The target is a chordate peptidylprolyl isomerase: MKPHVLVPLAALMSVCLAGEQKVQIGIKKRAETCPIKSKKGDTLHMHYTGKLEDGTEFDSSIPRGDPFVFTLGSGQVIRGWDQGLLGMCEKEKRKLVIPPELGYGERGAGNKIPGGATLIFEVELIKIVRKEEL

The starting design is a 70-residue minibinder: PSDEEAIEAAEELIEYIEDLIKNRKLSDSQRRQLKHLYNQAVSRYVLWPKSKLYDAVMRLREKVEEVLAQ

Structure prediction before any mutation:
């Protein structure tokens, strides 16, 4: 039961060093300004496109024109999202490479995500809604 | 509920909202709200952990019924 998962070459050391799976995060577009960065507990409005490693798109919020809304760091989304979307600025775009352990594991999800799938998301943070402390 | 029950509930909700939008007489406000709830249901089906999906689907279903009662 050893996690000898073949990930992108850049990620092989991560599997060996910690035994902990992590999302690979690429910045696709930096925000022009960043007055606040996303943190645990924020409600995020997020556009995304999700693909399998072979390029097959399994979903996108873009054609629906309605960003997905969820609370970050609360377990409302797959773990790769809760991990990969911390510290993100509004208007920032990221590429997330999510190993199956941080996605849907060996069981997959429905008809579109097979078991053992690595997930590739391109995401855009549209809006952060944060509760006031005062 | 099991993972399969949660997936089925999500798929049923998505189909239900599609039917409402296509076949029911709705105000403009109700139509906009139902389209939003449809989009959230699809995204939850894709992005929610299966262990939490059933409750998330049930909460969306409650919101659908609230919109219909307007």
């Amino acid at each position: 039961m050893k996690p000898h998962v073949l990930v992108p070459l850049a990620a092989l050391m991560s599997v060996c060093l910690a035994g902990e799976q992590k999302v690979q995060i690429g910045i696709k577009k930096r925000a022009e300004t960043c007055p606040i960065k996303s943190k645990k507990g924020d409600t995020l409005h997020m556009h995304y496109t999700g693909k399998l490693e072979d390029g097959t798109e399994f979903d996108s919020s873009i054609p629906r024109g309605d960003p997905f809304v969820f609370t970050l760091g609360s377990g409302q989304v797959i773990r790769g999202w809760d991990q990969g979307l911390l510290g993100m600025c509004e208007k920032e775009k990221r590429k997330l490479v999510i190993p199956p352990e941080l996605g849907y594991g060996e069981r997959g999800a429905g008809n579109k995500i097979p078991g053992g799938a690595t997930l590739i998301f391109e995401v855009e943070l549209i809006k952060i809604v944060r509760k006031e402390e005062l | 509920p099991s993972d399969e029950e949660a997936i089925e509930a999500a798929e049923e909700l998505i189909e239900y909202i599609e039917d409402l939008i296509k076949n029911r007489k709705l105000s403009d406000s109700q139509r906009r709200q139902l389209k939003h709830l449809y989009n959230q249901a699809v995204s939850r089906y894709v992005l929610w952990p299966k262990s939490k999906l059933y409750d998330a689907v049930m909460r969306l279903r409650e919101k659908v019924e609230e919109v219909l009662a307007q």

The site centres on the target's aromatic and aliphatic residues Y48, F58, F68, V77, I78, W81, Y104 and F121. Around them lie charged D59, R64 and D66, a loop bearing S74 to Q76, and another running from R107 to I113. Each candidate is made from, and compared with, the best design so far, called the incumbent. All structures and outcomes here are model predictions, untested by experiment.

Problem: With H36→R + N39→H, is the binder predicted to become less sticky toward the target?

Solution: Yes, far less sticky. In the incumbent, both helix 2 residues hydrogen-bond to target D66, and N39 also rests against target R64. The candidate has no reliable placement. Larger side chains may disrupt this polar patch, but neither substitution is tested alone.

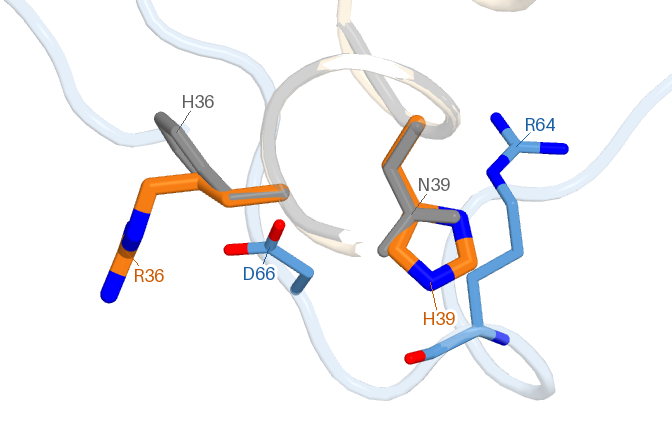
H36→R + N39→H overlaid on the incumbent's pose, with old side chains gray, new ones orange, and target R64 and D66 blue. Each close-up shows one of several predicted models, with close polar atoms joined by dashes; the description keeps to bonds found in a majority of the models.

Problem: Does N39→Q + S43→A enhance predicted binding?

Solution: No, it greatly reduces it, leaving the bound arrangement uncertain. Alanine lacks the hydroxyl through which binder S43 hydrogen-bonds to target Y48 and R64, while glutamine lengthens the side chain facing target D66. Either could be responsible.

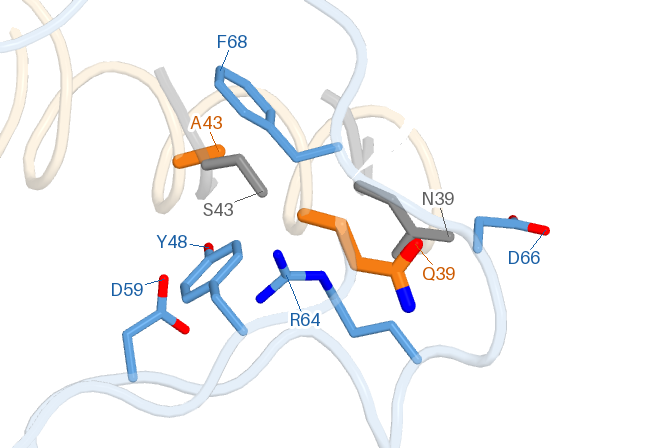
N39→Q + S43→A beside target Y48, D59, R64, D66 and F68.

Problem: Categorise the predicted effect of Y45→S: affinity-enhancing, affinity-reducing or affinity-neutral.

Solution: Affinity-enhancing in the model, so this candidate becomes the incumbent. The helix 2 tyrosine only grazes target G110 and N111, and serine makes no lasting contact. Shedding poorly used bulk may help, though the contacts do not explain the gain.

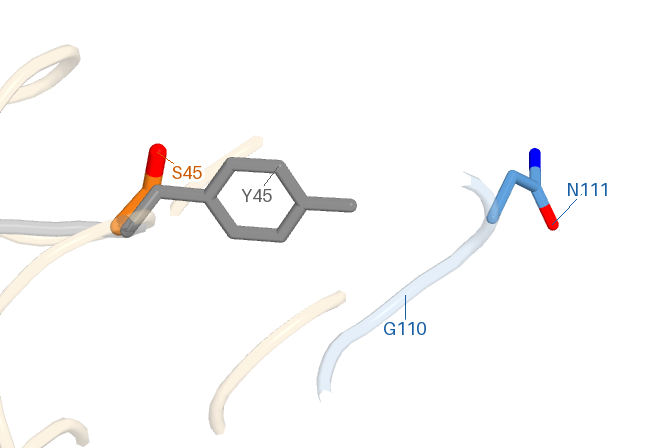
Y45→S near target G110 and N111.

Problem: Does S45→Q show enhanced predicted affinity over the incumbent?

Solution: No, diminished, and S45 stays. Neither side chain steadily touches the target, so the contacts offer no explanation.

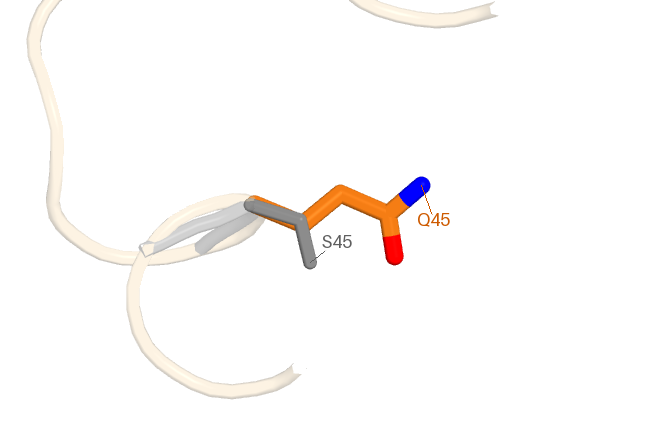
S45→Q, with no target residue near enough to draw.

Problem: With S45→Q + K50→L, is the binder expected to become less sticky?

Solution: No, it is predicted to be far stickier, and both substitutions carry forward. In helix 3, K50 lies against target A109, whereas leucine meets target Y104. Q45 merely brushes the target. Binder I7 gains contact with target G110, and binder V46 with target K112 and I113, while binder Q40 stops packing against target V69. Since S45→Q alone is unfavorable, leucine appears to drive the gain, plausibly by giving the aromatic ring a nonpolar partner.

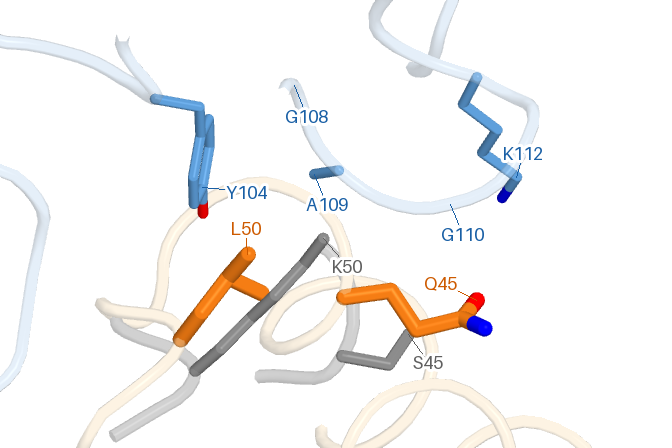
S45→Q + K50→L beside target Y104, A109 and K112.

Problem: Does N39→L + K52→F enhance modelled binding?

Solution: No, it reduces it sharply, and no dependable pose emerges. Binder N39 hydrogen-bonds to target D66, and K52, in helix 3, to the backbone of target G75. Neither new side chain can make such bonds, which may explain the pair's result.

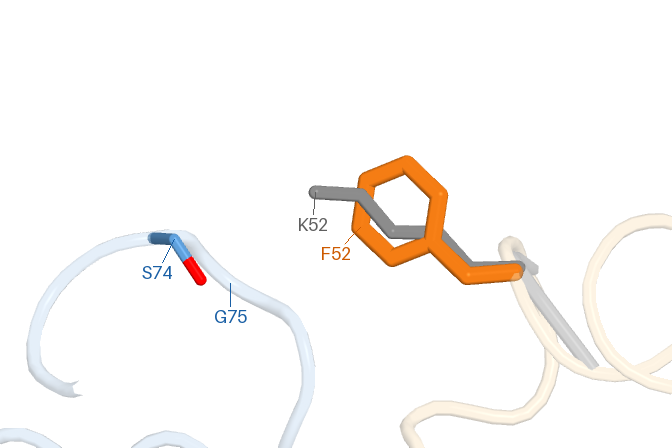
K52→F beside target S74 and G75.

Problem: Is I7→N + V42→D predicted to be affinity-enhancing, affinity-reducing or affinity-neutral?

Solution: Strongly affinity-reducing in the model, which cannot place the candidate with confidence. I7, in helix 1, touches target G110, and V42, in helix 2, leans on target R64. Aspartate might seem a match for arginine, but target D59 is also nearby. Repulsion there, or losing either nonpolar contact, could be the cause.

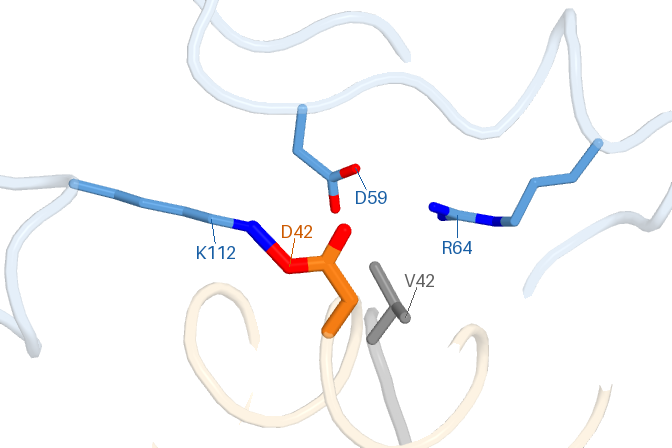
V42→D among target D59, R64 and K112.

Problem: Does Q45→I + L50→H show higher computed affinity than the incumbent?

Solution: No, much lower. Binder position 45 still only skims the target, and H50 keeps contact with target Y104 while adding A109. Binder V46, however, loses target K112. Histidine may be a poorer partner for the ring than leucine, though the isoleucine could also contribute.

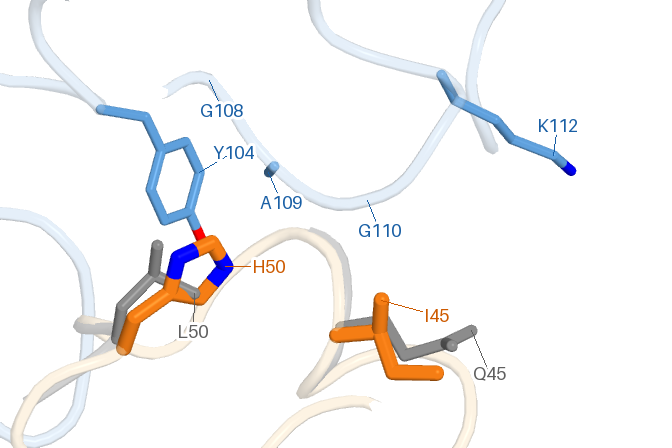
Q45→I + L50→H beside target Y104, A109 and K112.

Problem: Does L47→D make the binder less sticky in the model?

Solution: Yes, far less, with no trustworthy pose. At the end of helix 2, L47 nestles among target Y48, F68, W81 and F121, while its backbone hydrogen-bonds to target I78 and Y104. Stripping water from a carboxylate to bury it in this aromatic pocket is probably very costly.

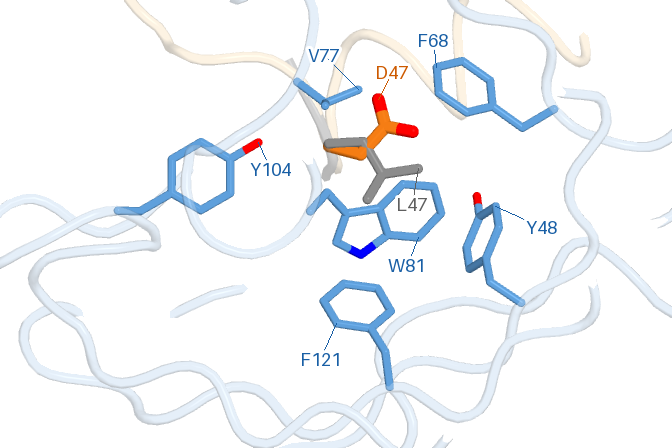
L47→D overlaid on the incumbent's pose, among target Y48, F68, W81 and F121.

Problem: Is L47→F + W48→D expected to enhance binding?

Solution: No, predicted binding falls steeply and the placement becomes uncertain. Phenylalanine may crowd the leucine's pocket, while aspartate removes the binder's loop tryptophan from target F68 and Q76. The pair does not show whether phenylalanine alone would fit.

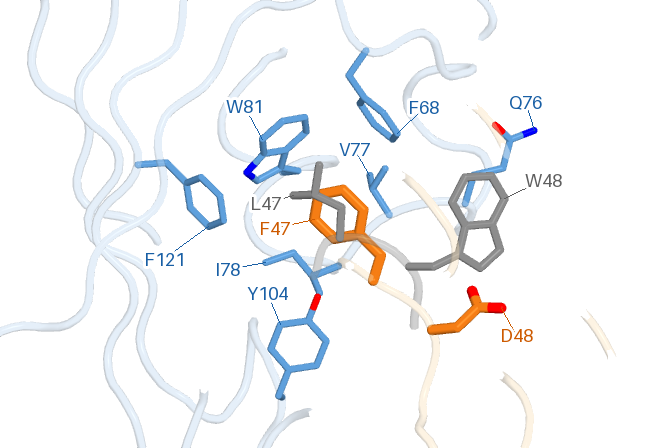
L47→F + W48→D near target F68, Q76, W81 and F121.

Problem: Categorise D3→Y + R44→L by its predicted effect on affinity.

Solution: Affinity-enhancing, as modelled, and the incumbent takes on both. In helix 1, the salt bridge from D3 to target R107 gives way to tyrosine packing against that arginine. Binder L44 touches target F68, as R44 does, and binder L50 now also reaches R107. Leucine may suit the phenyl ring better, and aromatic rings often pair well with arginine, but the credit cannot be divided.

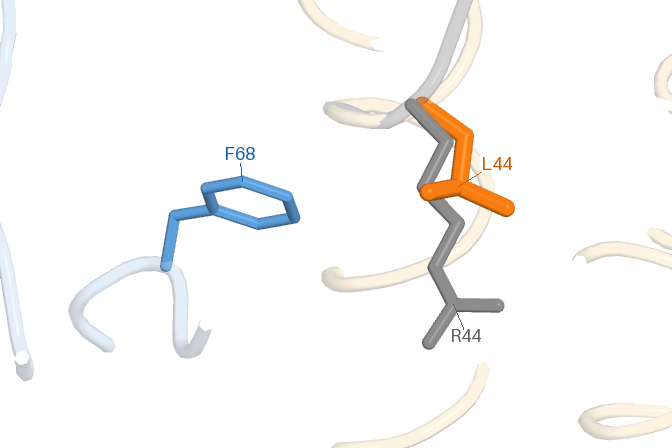
R44→L beside target F68.

Problem: Does K52→N show enhanced predicted affinity over the incumbent?

Solution: No, comparable, so K52 stays. Lysine hydrogen-bonds to the backbones of target S74 and G75 and rests on G75. Asparagine keeps only the bond to G75, suggesting that the other contacts add little.

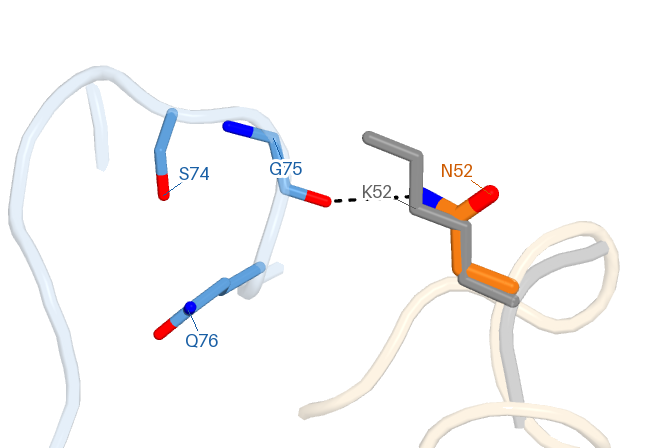
K52→N beside target S74, G75 and Q76.

Problem: With N39→E + Q45→Y, is the binder predicted to become less sticky?

Solution: Yes, much less, and it finds no convincing pose. In the incumbent, N39 hydrogen-bonds to target D66, and Q45 now does so to target K112. Glutamate may repel D66, and tyrosine has already fared worse than serine at position 45, so both are suspects.

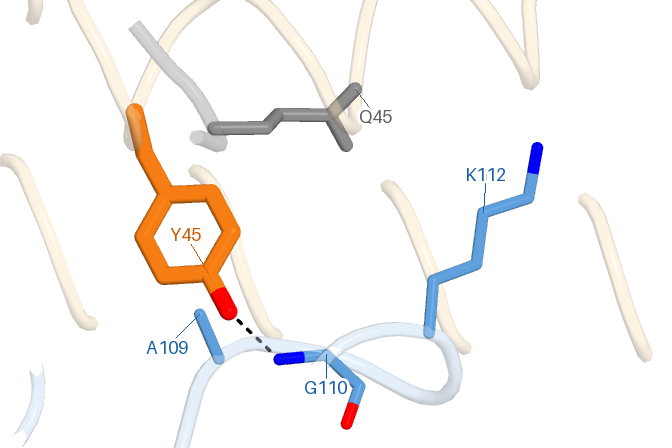
Q45→Y beside target A109, G110 and K112.

Problem: Does L50→D enhance computed binding?

Solution: No, it greatly reduces it, and the complex is no longer reliably modelled. Binder L50 lies against target Y104 and R107. Any attraction between aspartate and that arginine apparently cannot replace the nonpolar packing.

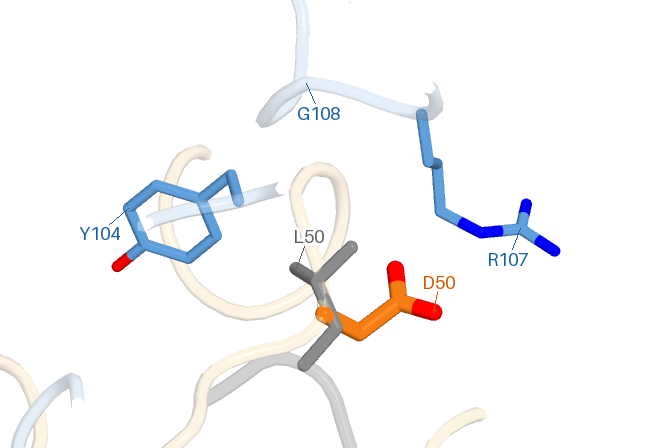
L50→D overlaid on the incumbent's pose, near target Y104, R107 and G108.

Problem: Categorise the expected effect of Y3→N + L47→N: affinity-enhancing, affinity-reducing or affinity-neutral.

Solution: Predicted to be strongly affinity-reducing, with no secure placement. The binder gives up the ring that meets target R107 and offers the aromatic pocket a polar amide. This fits the L47→D result, although position 3 may share the blame.

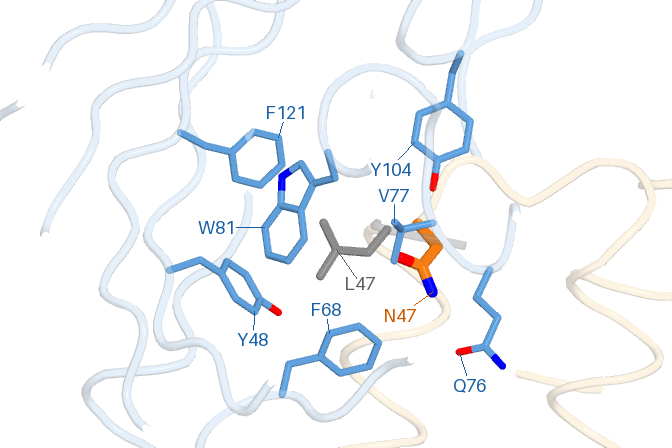
L47→N overlaid on the incumbent's pose, among target Y48, F68, W81 and F121.

Problem: Does I7→S + V46→F improve on the incumbent's modelled affinity?

Solution: No, it is diminished. Serine loses the contact with target G110. In helix 2, F46 retains valine's contacts with target F58, D59 and K112 but not I113. Binder Q45 loses its hydrogen bond to K112, while binder W48 gains target V77. A looser hold on the target's G110 to I113 stretch may explain the decline.

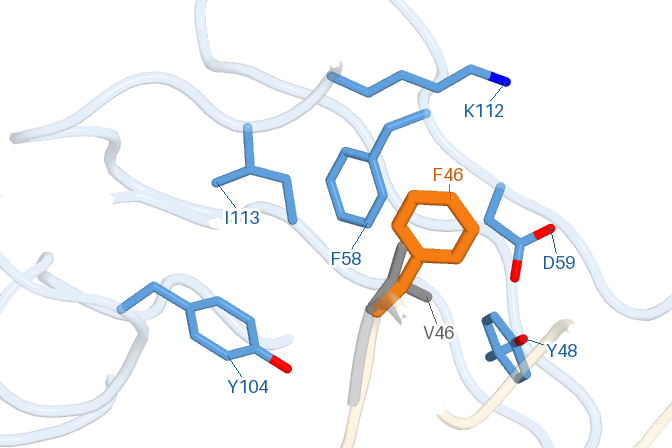
V46→F among target F58, D59, K112 and I113.

Problem: With N39→S, is the binder expected to become less sticky?

Solution: No, about equally sticky in the model, and N39 stays. Serine still touches target R64 and D66, hydrogen-bonding to the former and to the backbone of the latter. Binder Q40 adds a bond to the backbone of target P67. A small polar side chain seems sufficient here.

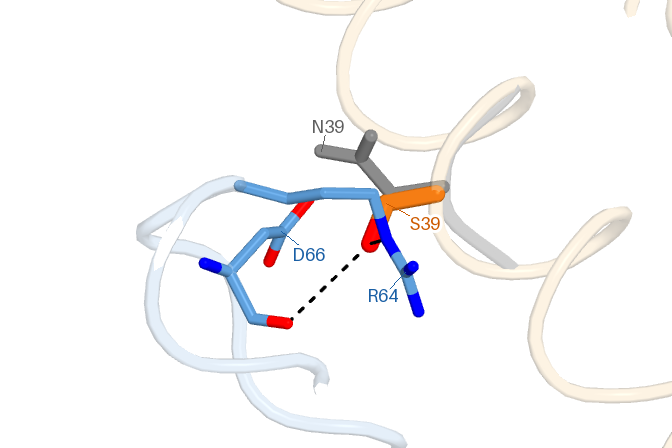
N39→S beside target R64 and D66.

Problem: Does V46→L enhance predicted binding?

Solution: No, it reduces it severely, leaving the pose in doubt. Binder V46 fits among target F58, D59, K112 and I113. Leucine is also nonpolar, so its greater length and different branching are the likely problem.

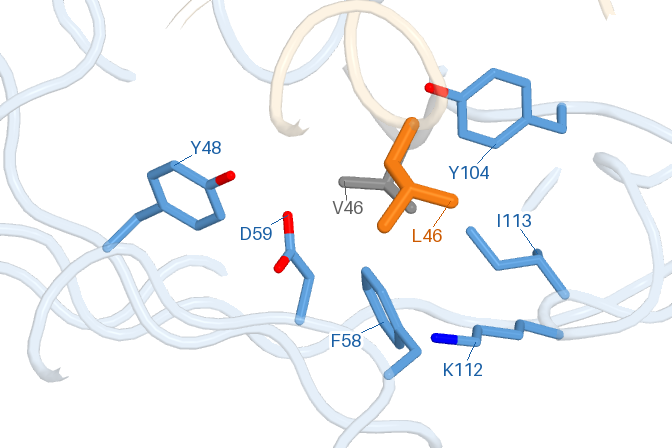
V46→L among target F58, D59, K112 and I113.

Problem: Is V46→I computed to be affinity-enhancing, affinity-reducing or affinity-neutral?

Solution: Strongly affinity-reducing, by prediction. Isoleucine keeps the contacts with target F58, D59 and I113 and the backbone bond to target Y104. Target K112, however, loses both its packing with this position and its hydrogen bond to binder Q45. Even one extra carbon may be too much.

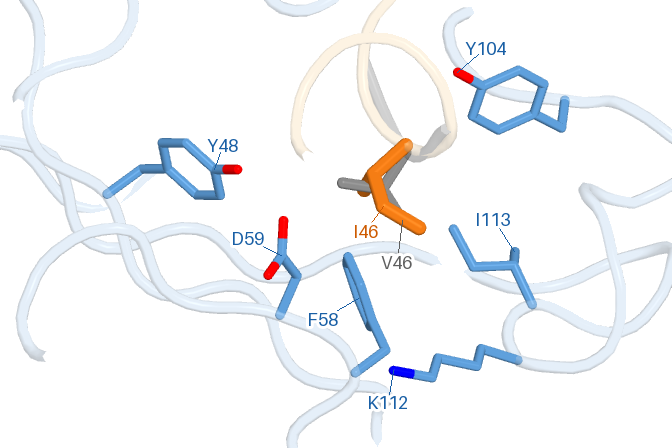
V46→I among target F58, D59, K112 and I113.

The best design overall carries D3→Y + R44→L + Y45→Q + K50→L. It has a confidently modelled interface and is predicted to bind far better than the start: PSYEEAIEAAEELIEYIEDLIKNRKLSDSQRRQLKHLYNQAVSLQVLWPLSKLYDAVMRLREKVEEVLAQ

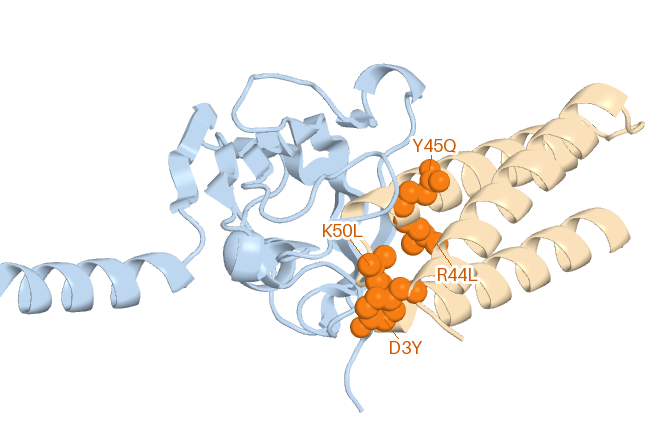
The final complex, with the target pale blue, the binder pale orange, and side chains that differ from the start as orange spheres.

The predictions favor an interface built on binder helix 2 and the residues just after it. Leucine at 47 fills the aromatic pocket, valine at 46 fits the neighbouring space, and leucine at 50 covers target Y104. Binder L44 and W48 lie against target F68, and binder Y3 and I7 reach target R107 and G110, although these four are only ever changed alongside another position.

At the rim, the favored designs keep hydrogen-bonding side chains: asparagine or serine at binder position 39, serine at 43, and lysine or asparagine at 52. Binder Q45 bonds to target K112 in the final design but is no improvement by itself. The predictions argue most clearly against aspartate at 47 or 50, even with a target arginine near the latter, and against enlarging valine 46, however conservative the substitution looks.